The target is Autophagy-related protein 8 from Dictyostelium discoideum, a ubiquitin-like protein involved in building autophagosomes. The site spans a helical surface rich in charged side chains, an exposed strand and the hydrophobic patches on either side of that strand.

Target sequence: MVHVSSFKNDHPLDKRREVAERIRSKYLDRIPVIVEKAPRSDAPDIDKKKYLVPADITVGKFVYEIRKHMTKVSAEKAIYLFVNNTIPPTAALISQIYERYKDEDGFLYITYSGENTFG

The binder is a 123-residue nanobody, which starts as: DVQLVESGGGLVQPGGSLRLSCAASGFTSSIVSNGWFRQAPGKEREFIGAIEVEWGIPFYAVSEWGRFTISRDNSKNTLYLQMNSLRPEDTAVYYCAASTGRRGASIDGYRYWGQGTLVTVSS

Co-folded model of the target and the binder:
């Protein structure tokens, strides 16, 4: 089953590619990131999906920032981030994840879930 | 050759809302990116978010999501920041910034800045 990002559904590839290229050339210290909830996850929705993330923060710091803005998430509720259906190491830098997993359109797509398996 | 003027700041109670405006004048057709920053007393300037003007697509700092919404009216060359559910820690001078260059160095490297508008969140 192919999951397609709502951002990809809203914008054709040539537009996404152009936007990502402009962002990367203008904001050398930032990574363009799309954050969406995994299909069928019971994790809370987040209001904003599009981010300019500092290239030098870790995956762990990014998870912390995402959790901070989720309403009604209990401290013991796990939230997992997935890149390319894999949980990235918490100590990896967002820039390292970007270089390995960026989409053909130039964005980094991150999915979050309340479960540690993507599906 | 681009001037930015923020407005809409003031005193607001916790939980309240404010909408800031940033009117651009001068060589406005050259603006390619327009964004909001803020600086609280004794703290470094913090990126809130920006719009790529041609596409109208806003992007946000990870630390500022869910409560703030950025929009732009290109016909008026005016950038907006809608702030909801305000908290005392949102007290800061809010700055509008614009870039006319297609290449930059960092998020803080915007060429044109407004004078700022003070937002105070207190009972």
């Amino acid at each position: 089953m192919v999951h397609v990002s709502s951002f990809k559904n809203d914008h054709p590839l040539d537009k996404r590619r152009e936007v990502a290229e402009r962002i990367r050339s203008k904001y050398l210290d930032r990574i363009p990131v799309i954050v969406e909830k995994a299909p069928r996850s019971d994790a809370p929705d987040i209001d904003k999906k599009k981010y300019l993330v500092p290239a030098d923060i870790t995956v762990g710091k990014f998870v912390y920032e995402i959790r901070k803005h989720m309403t009604k998430v209990s401290a013991e509720k796990a939230i997992y981030l997935f890149v390319n259906n894999t949980i990235p190491p918490t100590a990896a830098l967002i820039s390292q994840i970007y270089e390995r997993y960026k989409d053909e359109d130039g964005f980094l797509y991150i999915t979050y879930s309340g479960e540690n398996t993507f599906g | 050759d681009v001037q930015l003027v923020e407005s809409g700041g003031g005193l607001v109670q916790p939980g309240g809302s404010l909408r800031l405006s940033c009117a651009a004048s001068g060589f406005t057709s050259s603006i390619v990116s327009n964004g909001w920053f803020r600086q609280a007393p004794g703290k470094e300037r913090e990126f809130i978010g920006a719009i790529e003007v041609e596409w109208g697509i806003p992007f946000y700092a990870v630390s500022e999501w869910g409560r703030f919404t950025i929009s732009r009216d290109n016909s008026k060359n005016t950038l907006y920041l809608q702030m909801n559910s305000l908290r005392p820690e949102d007290t800061a001078v809010y700055y509008c910034a614009a870039s006319t260059g297609r290449r930059g160095a960092s998020i803080d490297g915007y060429r044109y800045w407004g004078q700022g508008t003070l937002v105070t969140v207190s009972s």

Residues are numbered sequentially along each chain, not by an antibody scheme. All structures and binding changes here are computed, not measured.

## Candidate 1: Ser33Tyr and Ser99Gln

Binder Ser33 in CDR1 rests against target Lys26, and Ser99 in CDR3 hydrogen-bonds to the same lysine. Which direction does binding move with Ser33Tyr and Ser99Gln?

Prediction: Sharply downward. The binder can no longer be placed reliably on the target. Two larger side chains may crowd the space around that lysine, though their effects cannot be separated. The starting design stays.

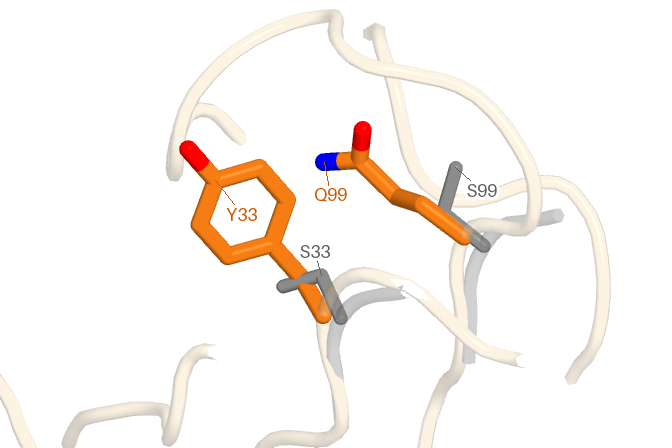
Ser33Tyr and Ser99Gln, with the old binder overlaid on the new pose, old side chains gray and new ones orange; target residues, otherwise blue, are too distant to appear. These views use one predicted model apiece and draw its polar contacts as dashes; some don't hold up in repeat predictions, and the text doesn't count them.

## Candidate 2: Ile107Asn and Tyr110Met

In the binder's CDR3, Ile107 has no consistent partner, while Tyr110 leans on target Tyr27 and hydrogen-bonds to it. What impact do Ile107Asn and Tyr110Met have on binding strength?

Prediction: Binding strength increases. Asn107 meets target Asp29, and Met110 stays against Tyr27 without the hydrogen bond. Flexible methionine may fit that ring better, or asparagine may suit its polar surroundings. Both substitutions carry forward.

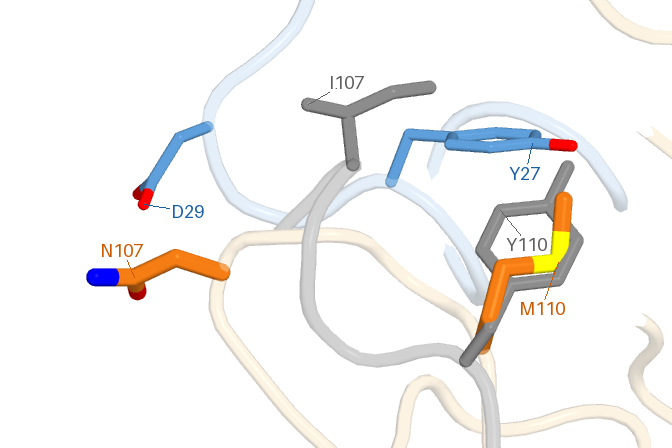
Ile107Asn and Tyr110Met near target Tyr27 and Asp29, with the old binder overlaid on the new pose.

## Candidate 3: Trp55Tyr and Arg102Gly

Binder Trp55 in CDR2 covers target His11, Lys15, Arg16 and Val19. Arg102 in CDR3 makes a backbone hydrogen bond to target Lys26. Do Trp55Tyr and Arg102Gly reduce binding?

Prediction: No, they increase it. Tyr55 keeps target Lys15 and Val19 and adds a hydrogen bond to Glu18, while Gly102 preserves the backbone bond. A smaller ring may sit better on the helix, although removing the arginine could matter too. Both are kept.

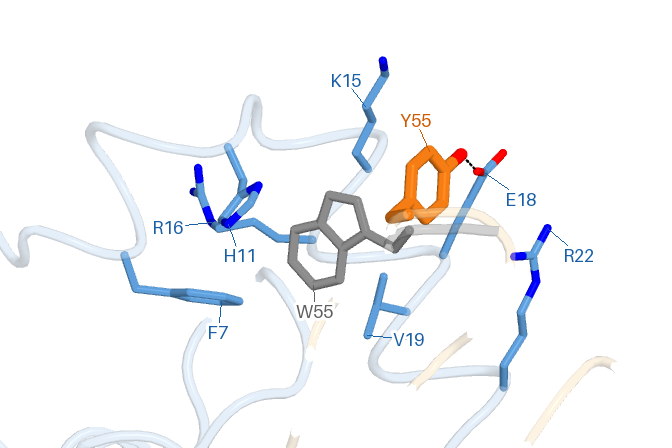
Trp55Tyr among target His11, Lys15, Arg16, Glu18 and Val19.

## Candidate 4: Pro58Ile and Arg111Glu

Binder Pro58 in CDR2 lies against target Lys50, and Arg111 in CDR3 makes no lasting contact. What do Pro58Ile and Arg111Glu do to binding?

Prediction: Nothing notable; binding holds about steady. Ile58 only grazes the lysine, and Glu111 also finds no partner, which may explain why reversing the charge is tolerated. Neither is adopted.

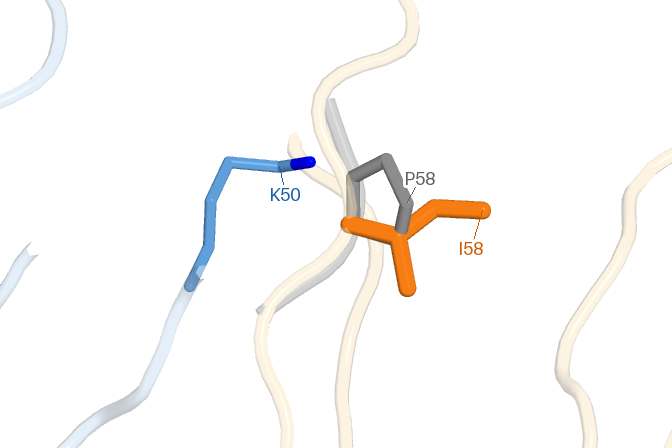
Pro58Ile beside target Lys50.

## Candidate 5: Ile57Ser and Gly104Tyr

Binder Ile57 in CDR2 nestles against target Phe7, His11 and Lys50. Gly104 in CDR3 hydrogen-bonds to target Ser25, backbone to backbone. Do Ile57Ser and Gly104Tyr disrupt association with the target?

Prediction: Yes, severely. Ser57 trades the nonpolar contacts for a hydrogen bond to Lys50, and Tyr104 loses hold of the target. Reduced burial, the loss of a loop shape that glycine allows, or both could be responsible. The best design so far stands.

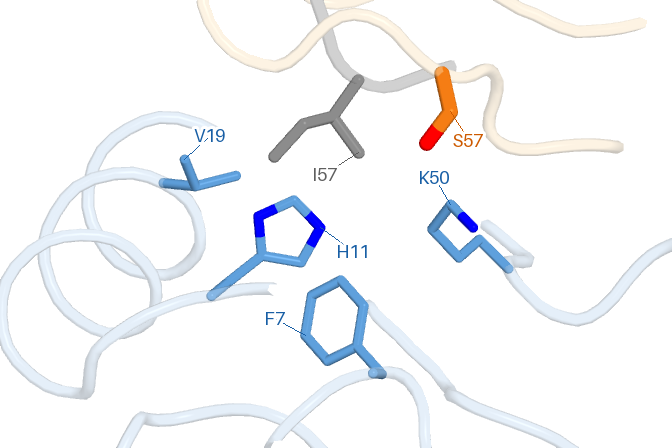
Ile57Ser with target Phe7, His11, Val19 and Lys50.

## Candidate 6: Tyr55Glu and Asp108Tyr

Binder Tyr55 sits on target Lys15 and Val19 and hydrogen-bonds to Glu18, while Asp108 in CDR3 just brushes target Tyr27. Which way does binding move with Tyr55Glu and Asp108Tyr?

Prediction: Steeply downward. Glu55 forms a salt bridge with target Arg22 but lies near the negative Glu18. Tyr108 gains contacts with target Tyr27 and Arg30. Losing the ring at 55 and adding repulsion plausibly outweigh these gains, and the pair is dropped.

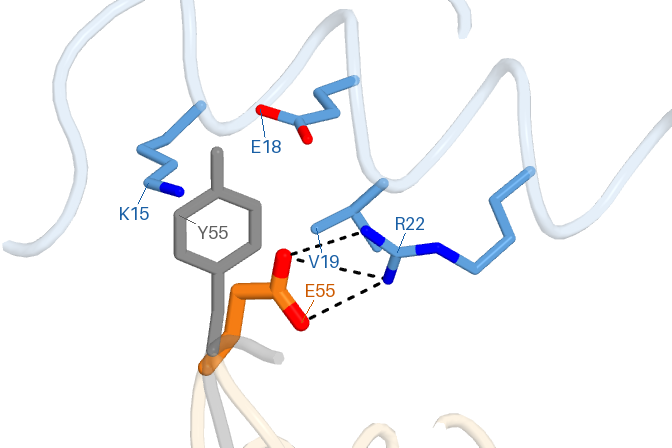
Tyr55Glu facing target Lys15, Glu18, Val19 and Arg22.

## Candidate 7: Tyr55Ser and Met110Tyr

Binder Tyr55 again starts on target Lys15, Glu18 and Val19, with Met110 against target Tyr27. How do Tyr55Ser and Met110Tyr affect binding strength?

Prediction: Binding strength decreases greatly. Ser55 hardly reaches the helix, while Tyr110 regains its hydrogen bond to Tyr27. Serine is probably too small to replace the ring, though the return to tyrosine at 110 may also cost something. Neither is kept.

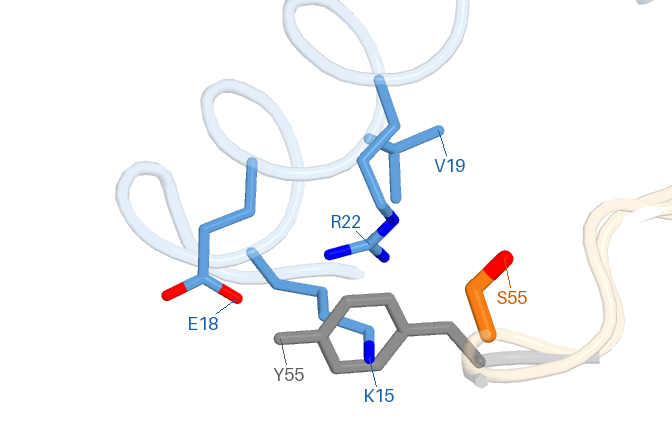
Tyr55Ser with target Lys15, Glu18, Val19 and Arg22.

## Candidate 8: Tyr55Val and Asp108Trp

The ring of binder Tyr55 spans target Lys15 and Val19, its hydroxyl bonding to Glu18, and binder Asp108 skims target Tyr27. Do Tyr55Val and Asp108Trp reduce binding?

Prediction: Yes, by a wide margin. Val55 still touches Lys15 and Val19 but cannot bond to Glu18, and Trp108 lies on target Tyr27 and Arg30. Hydrophobicity alone may be insufficient at 55, or bulk at 108 may be unwelcome. Both are set aside.

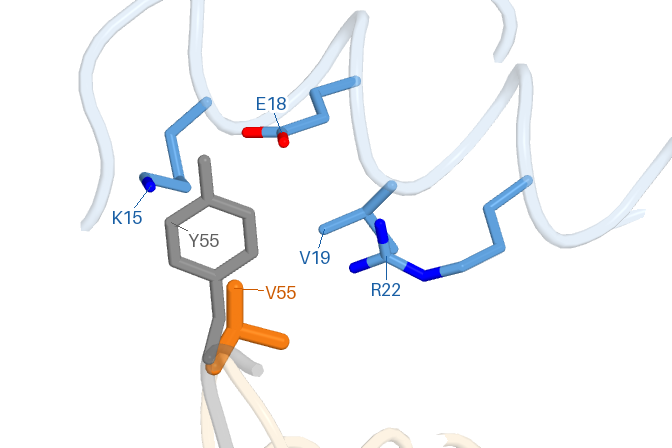
Tyr55Val beside target Lys15, Glu18, Val19 and Arg22.

## Candidate 9: Pro58Trp and Gly102Lys

Binder Pro58 contacts target Lys50, and the backbone of binder Gly102 bonds to target Lys26. What do Pro58Trp and Gly102Lys do to binding?

Prediction: They weaken it. Trp58 makes only glancing contact with Lys50. Lys102 gives up the backbone bond and pairs with target Glu18, close to the positive Arg22. That exchange may be unfavorable, though the bulky tryptophan could contribute. The best design so far is unchanged.

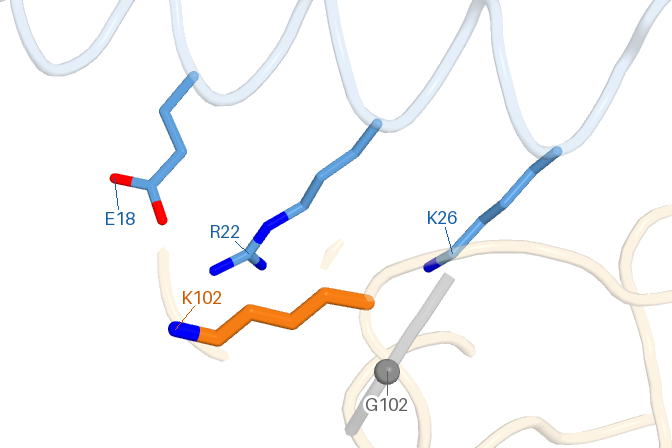
Gly102Lys near target Glu18, Arg22 and Lys26, with the old binder overlaid on the new pose.

## Candidate 10: Ser33Lys and Phe59Met

Binder Ser33 now hydrogen-bonds to target Tyr27. Phe59 in CDR2 sits among target Val19, Ile23, Lys50, Tyr51, Leu52 and Phe107. Do Ser33Lys and Phe59Met disrupt association?

Prediction: Yes, badly. No dependable arrangement of the complex emerges. Methionine may fill the largely hydrophobic pocket less well than a flat ring, and Lys33 may be repelled by target Lys26. Neither goes forward.

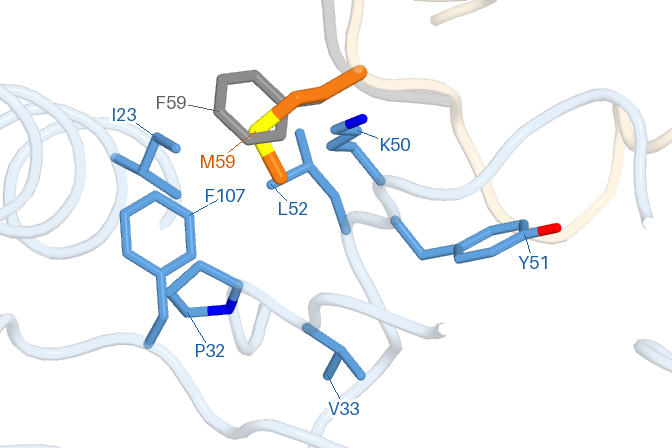
Phe59Met amid target Ile23, Lys50, Tyr51, Leu52 and Phe107.

## Candidate 11: Glu54Lys and Ser99Ala

Binder Glu54 in CDR2 forms a salt bridge with target Arg22 and also lies near target Glu18. Binder Ser99 now only grazes target Lys26. Which direction does binding move with Glu54Lys and Ser99Ala?

Prediction: Upward. Lys54 forms a salt bridge with Glu18 while still lying along Arg22, and Ala99 settles against Lys26. Turning repulsion from Glu18 into attraction is a plausible cause, as is a snugger fit at 99. Both join the best design so far.

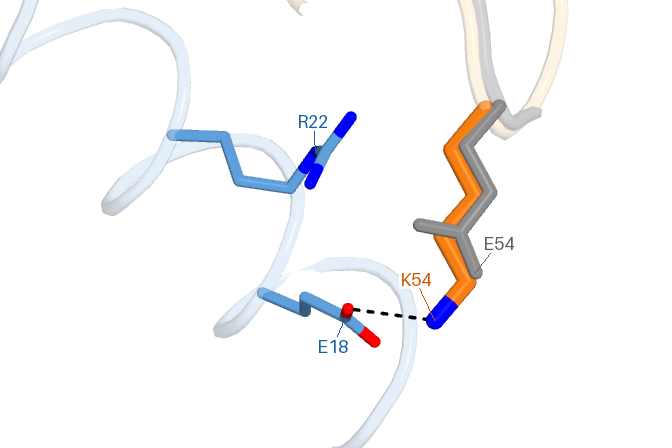
Glu54Lys with target Glu18 and Arg22.

## Candidate 12: Tyr55Phe and Ser106Gly

Binder Tyr55 rests on target Lys15, Glu18 and Val19, hydrogen-bonding to the glutamate. Ser106 in CDR3 lightly touches target Ser25 and Lys26. What is the impact of Tyr55Phe and Ser106Gly?

Prediction: Binding strength is essentially unaffected. Phe55 keeps the same neighbors without the hydrogen bond, and Gly106 stays peripheral. This suggests that the ring matters more than its hydroxyl. Tyr55 and Ser106 remain.

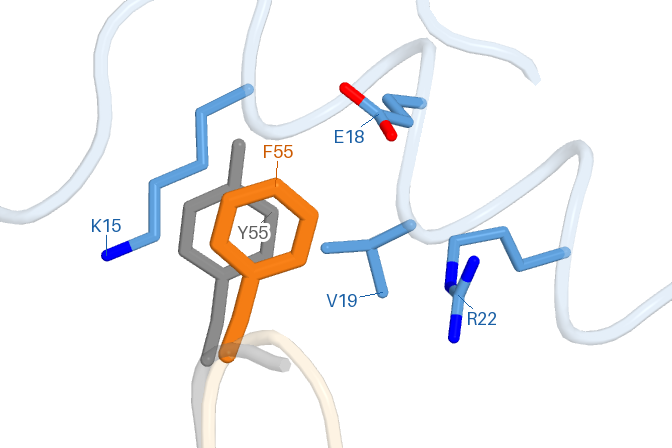
Tyr55Phe against target Lys15, Glu18, Val19 and Arg22.

## Candidate 13: Lys54Arg and Tyr55Lys

Binder Lys54 and Tyr55 both engage target Glu18, with the ring also covering target Lys15 and Val19. Do Lys54Arg and Tyr55Lys reduce binding?

Prediction: Yes, drastically. The binder's position becomes too uncertain to assign contacts. Lys55 removes the ring and could bring positive charge near target Lys15 and Arg22, making it the likelier cause, though Arg54 is not tested alone. Both are discarded.

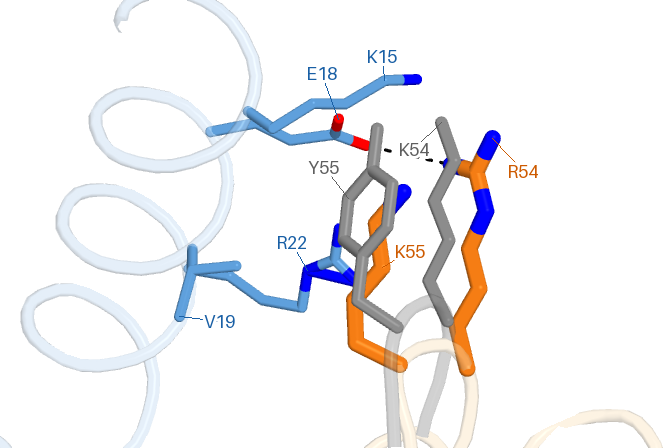
Lys54Arg and Tyr55Lys with target Lys15, Glu18, Val19 and Arg22.

## Candidate 14: Phe59Tyr and Asn107Trp

Binder Phe59 occupies the pocket that includes target Ile23, Leu52 and Phe107, and the binder's Asn107 now touches target Leu28. What do Phe59Tyr and Asn107Trp do to binding?

Prediction: They weaken it greatly, leaving no trustworthy model of the complex. Burying a hydroxyl among nonpolar groups is often costly and may be so here, but tryptophan could also displace CDR3. Neither is retained.

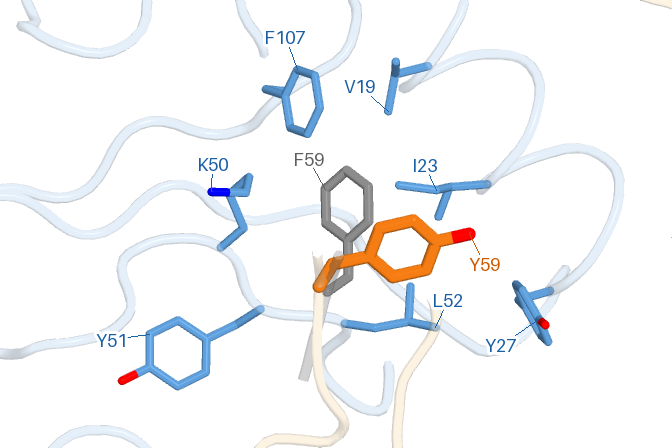
Phe59Tyr amid target Val19, Ile23, Tyr27, Lys50, Tyr51, Leu52 and Phe107.

## Candidate 15: Glu52Asp and Met110Tyr

Binder Glu52 in CDR2 lies along target Val19, Arg22 and Ile23, forming a salt bridge with the arginine. Binder Met110 rests on target Tyr27. Do Glu52Asp and Met110Tyr disrupt association?

Prediction: Yes, association weakens. The shorter Asp52 keeps the salt bridge and Val19 but loses its close fit against Arg22 and Ile23, while Tyr110 hydrogen-bonds to Tyr27. Lost reach may explain this, although every comparison involving position 110 also favors the design with methionine. Neither substitution is adopted.

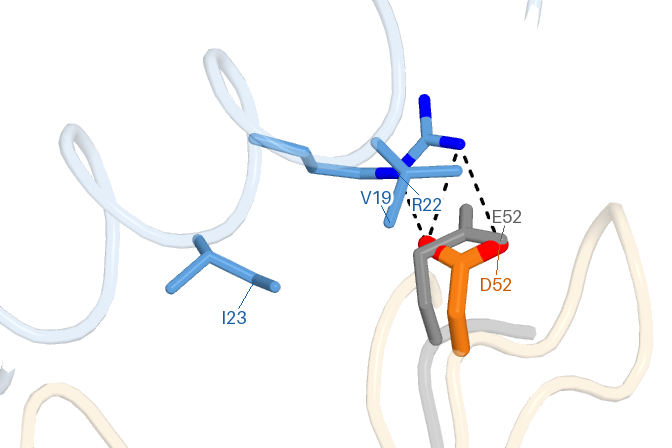
Glu52Asp beside target Val19, Arg22 and Ile23.

## What the predictions favor

Candidate 11 is the best overall, predicted to bind far better than the start. It carries Glu54Lys, Trp55Tyr, Ser99Ala, Arg102Gly, Ile107Asn and Tyr110Met.

Its sequence is: DVQLVESGGGLVQPGGSLRLSCAASGFTSSIVSNGWFRQAPGKEREFIGAIEVKYGIPFYAVSEWGRFTISRDNSKNTLYLQMNSLRPEDTAVYYCAAATGGRGASNDGMRYWGQGTLVTVSS

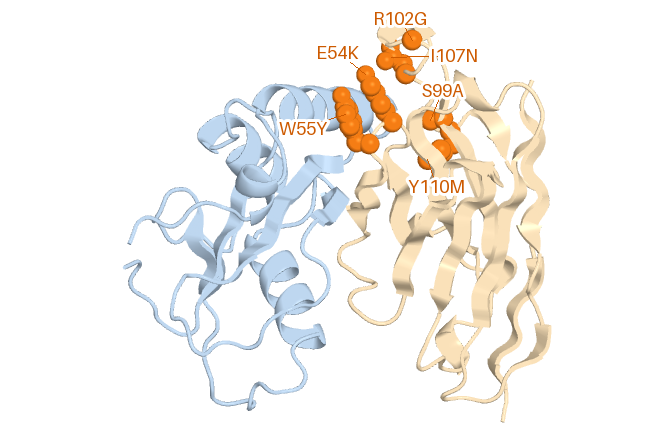
The whole final complex, with the target pale blue, the binder pale orange and side chains that differ from the start as orange spheres.

The modelled interface centers on binder Phe59 in its hydrophobic pocket, with Ile57 nearby. In the binder's framework, Tyr60 pairs its backbone with target Lys50 and Leu52, while Trp65 lies against target Ile46, Tyr51, Ile66 and His69. Neither framework position is varied, so their importance is inferred from contacts alone.

Because the substitutions come in pairs, each preference is tentative. Along the target's helix, the predictions favor a binder with tyrosine or phenylalanine at 55, lysine at 54 facing target Glu18, and glutamate at 52 reaching along target Arg22. Around target Ser25 to Tyr27, they favor small binder residues at 33, 99, 102 and 104, with methionine at 110 and asparagine nearby at 107.

They disfavor small or charged residues at 55, serine in place of Ile57, bulk crowding target Lys26, and even conservative replacements of Phe59. An added hydrogen bond or salt bridge is not expected to make up for losing a well-fitted ring or hydrophobic side chain.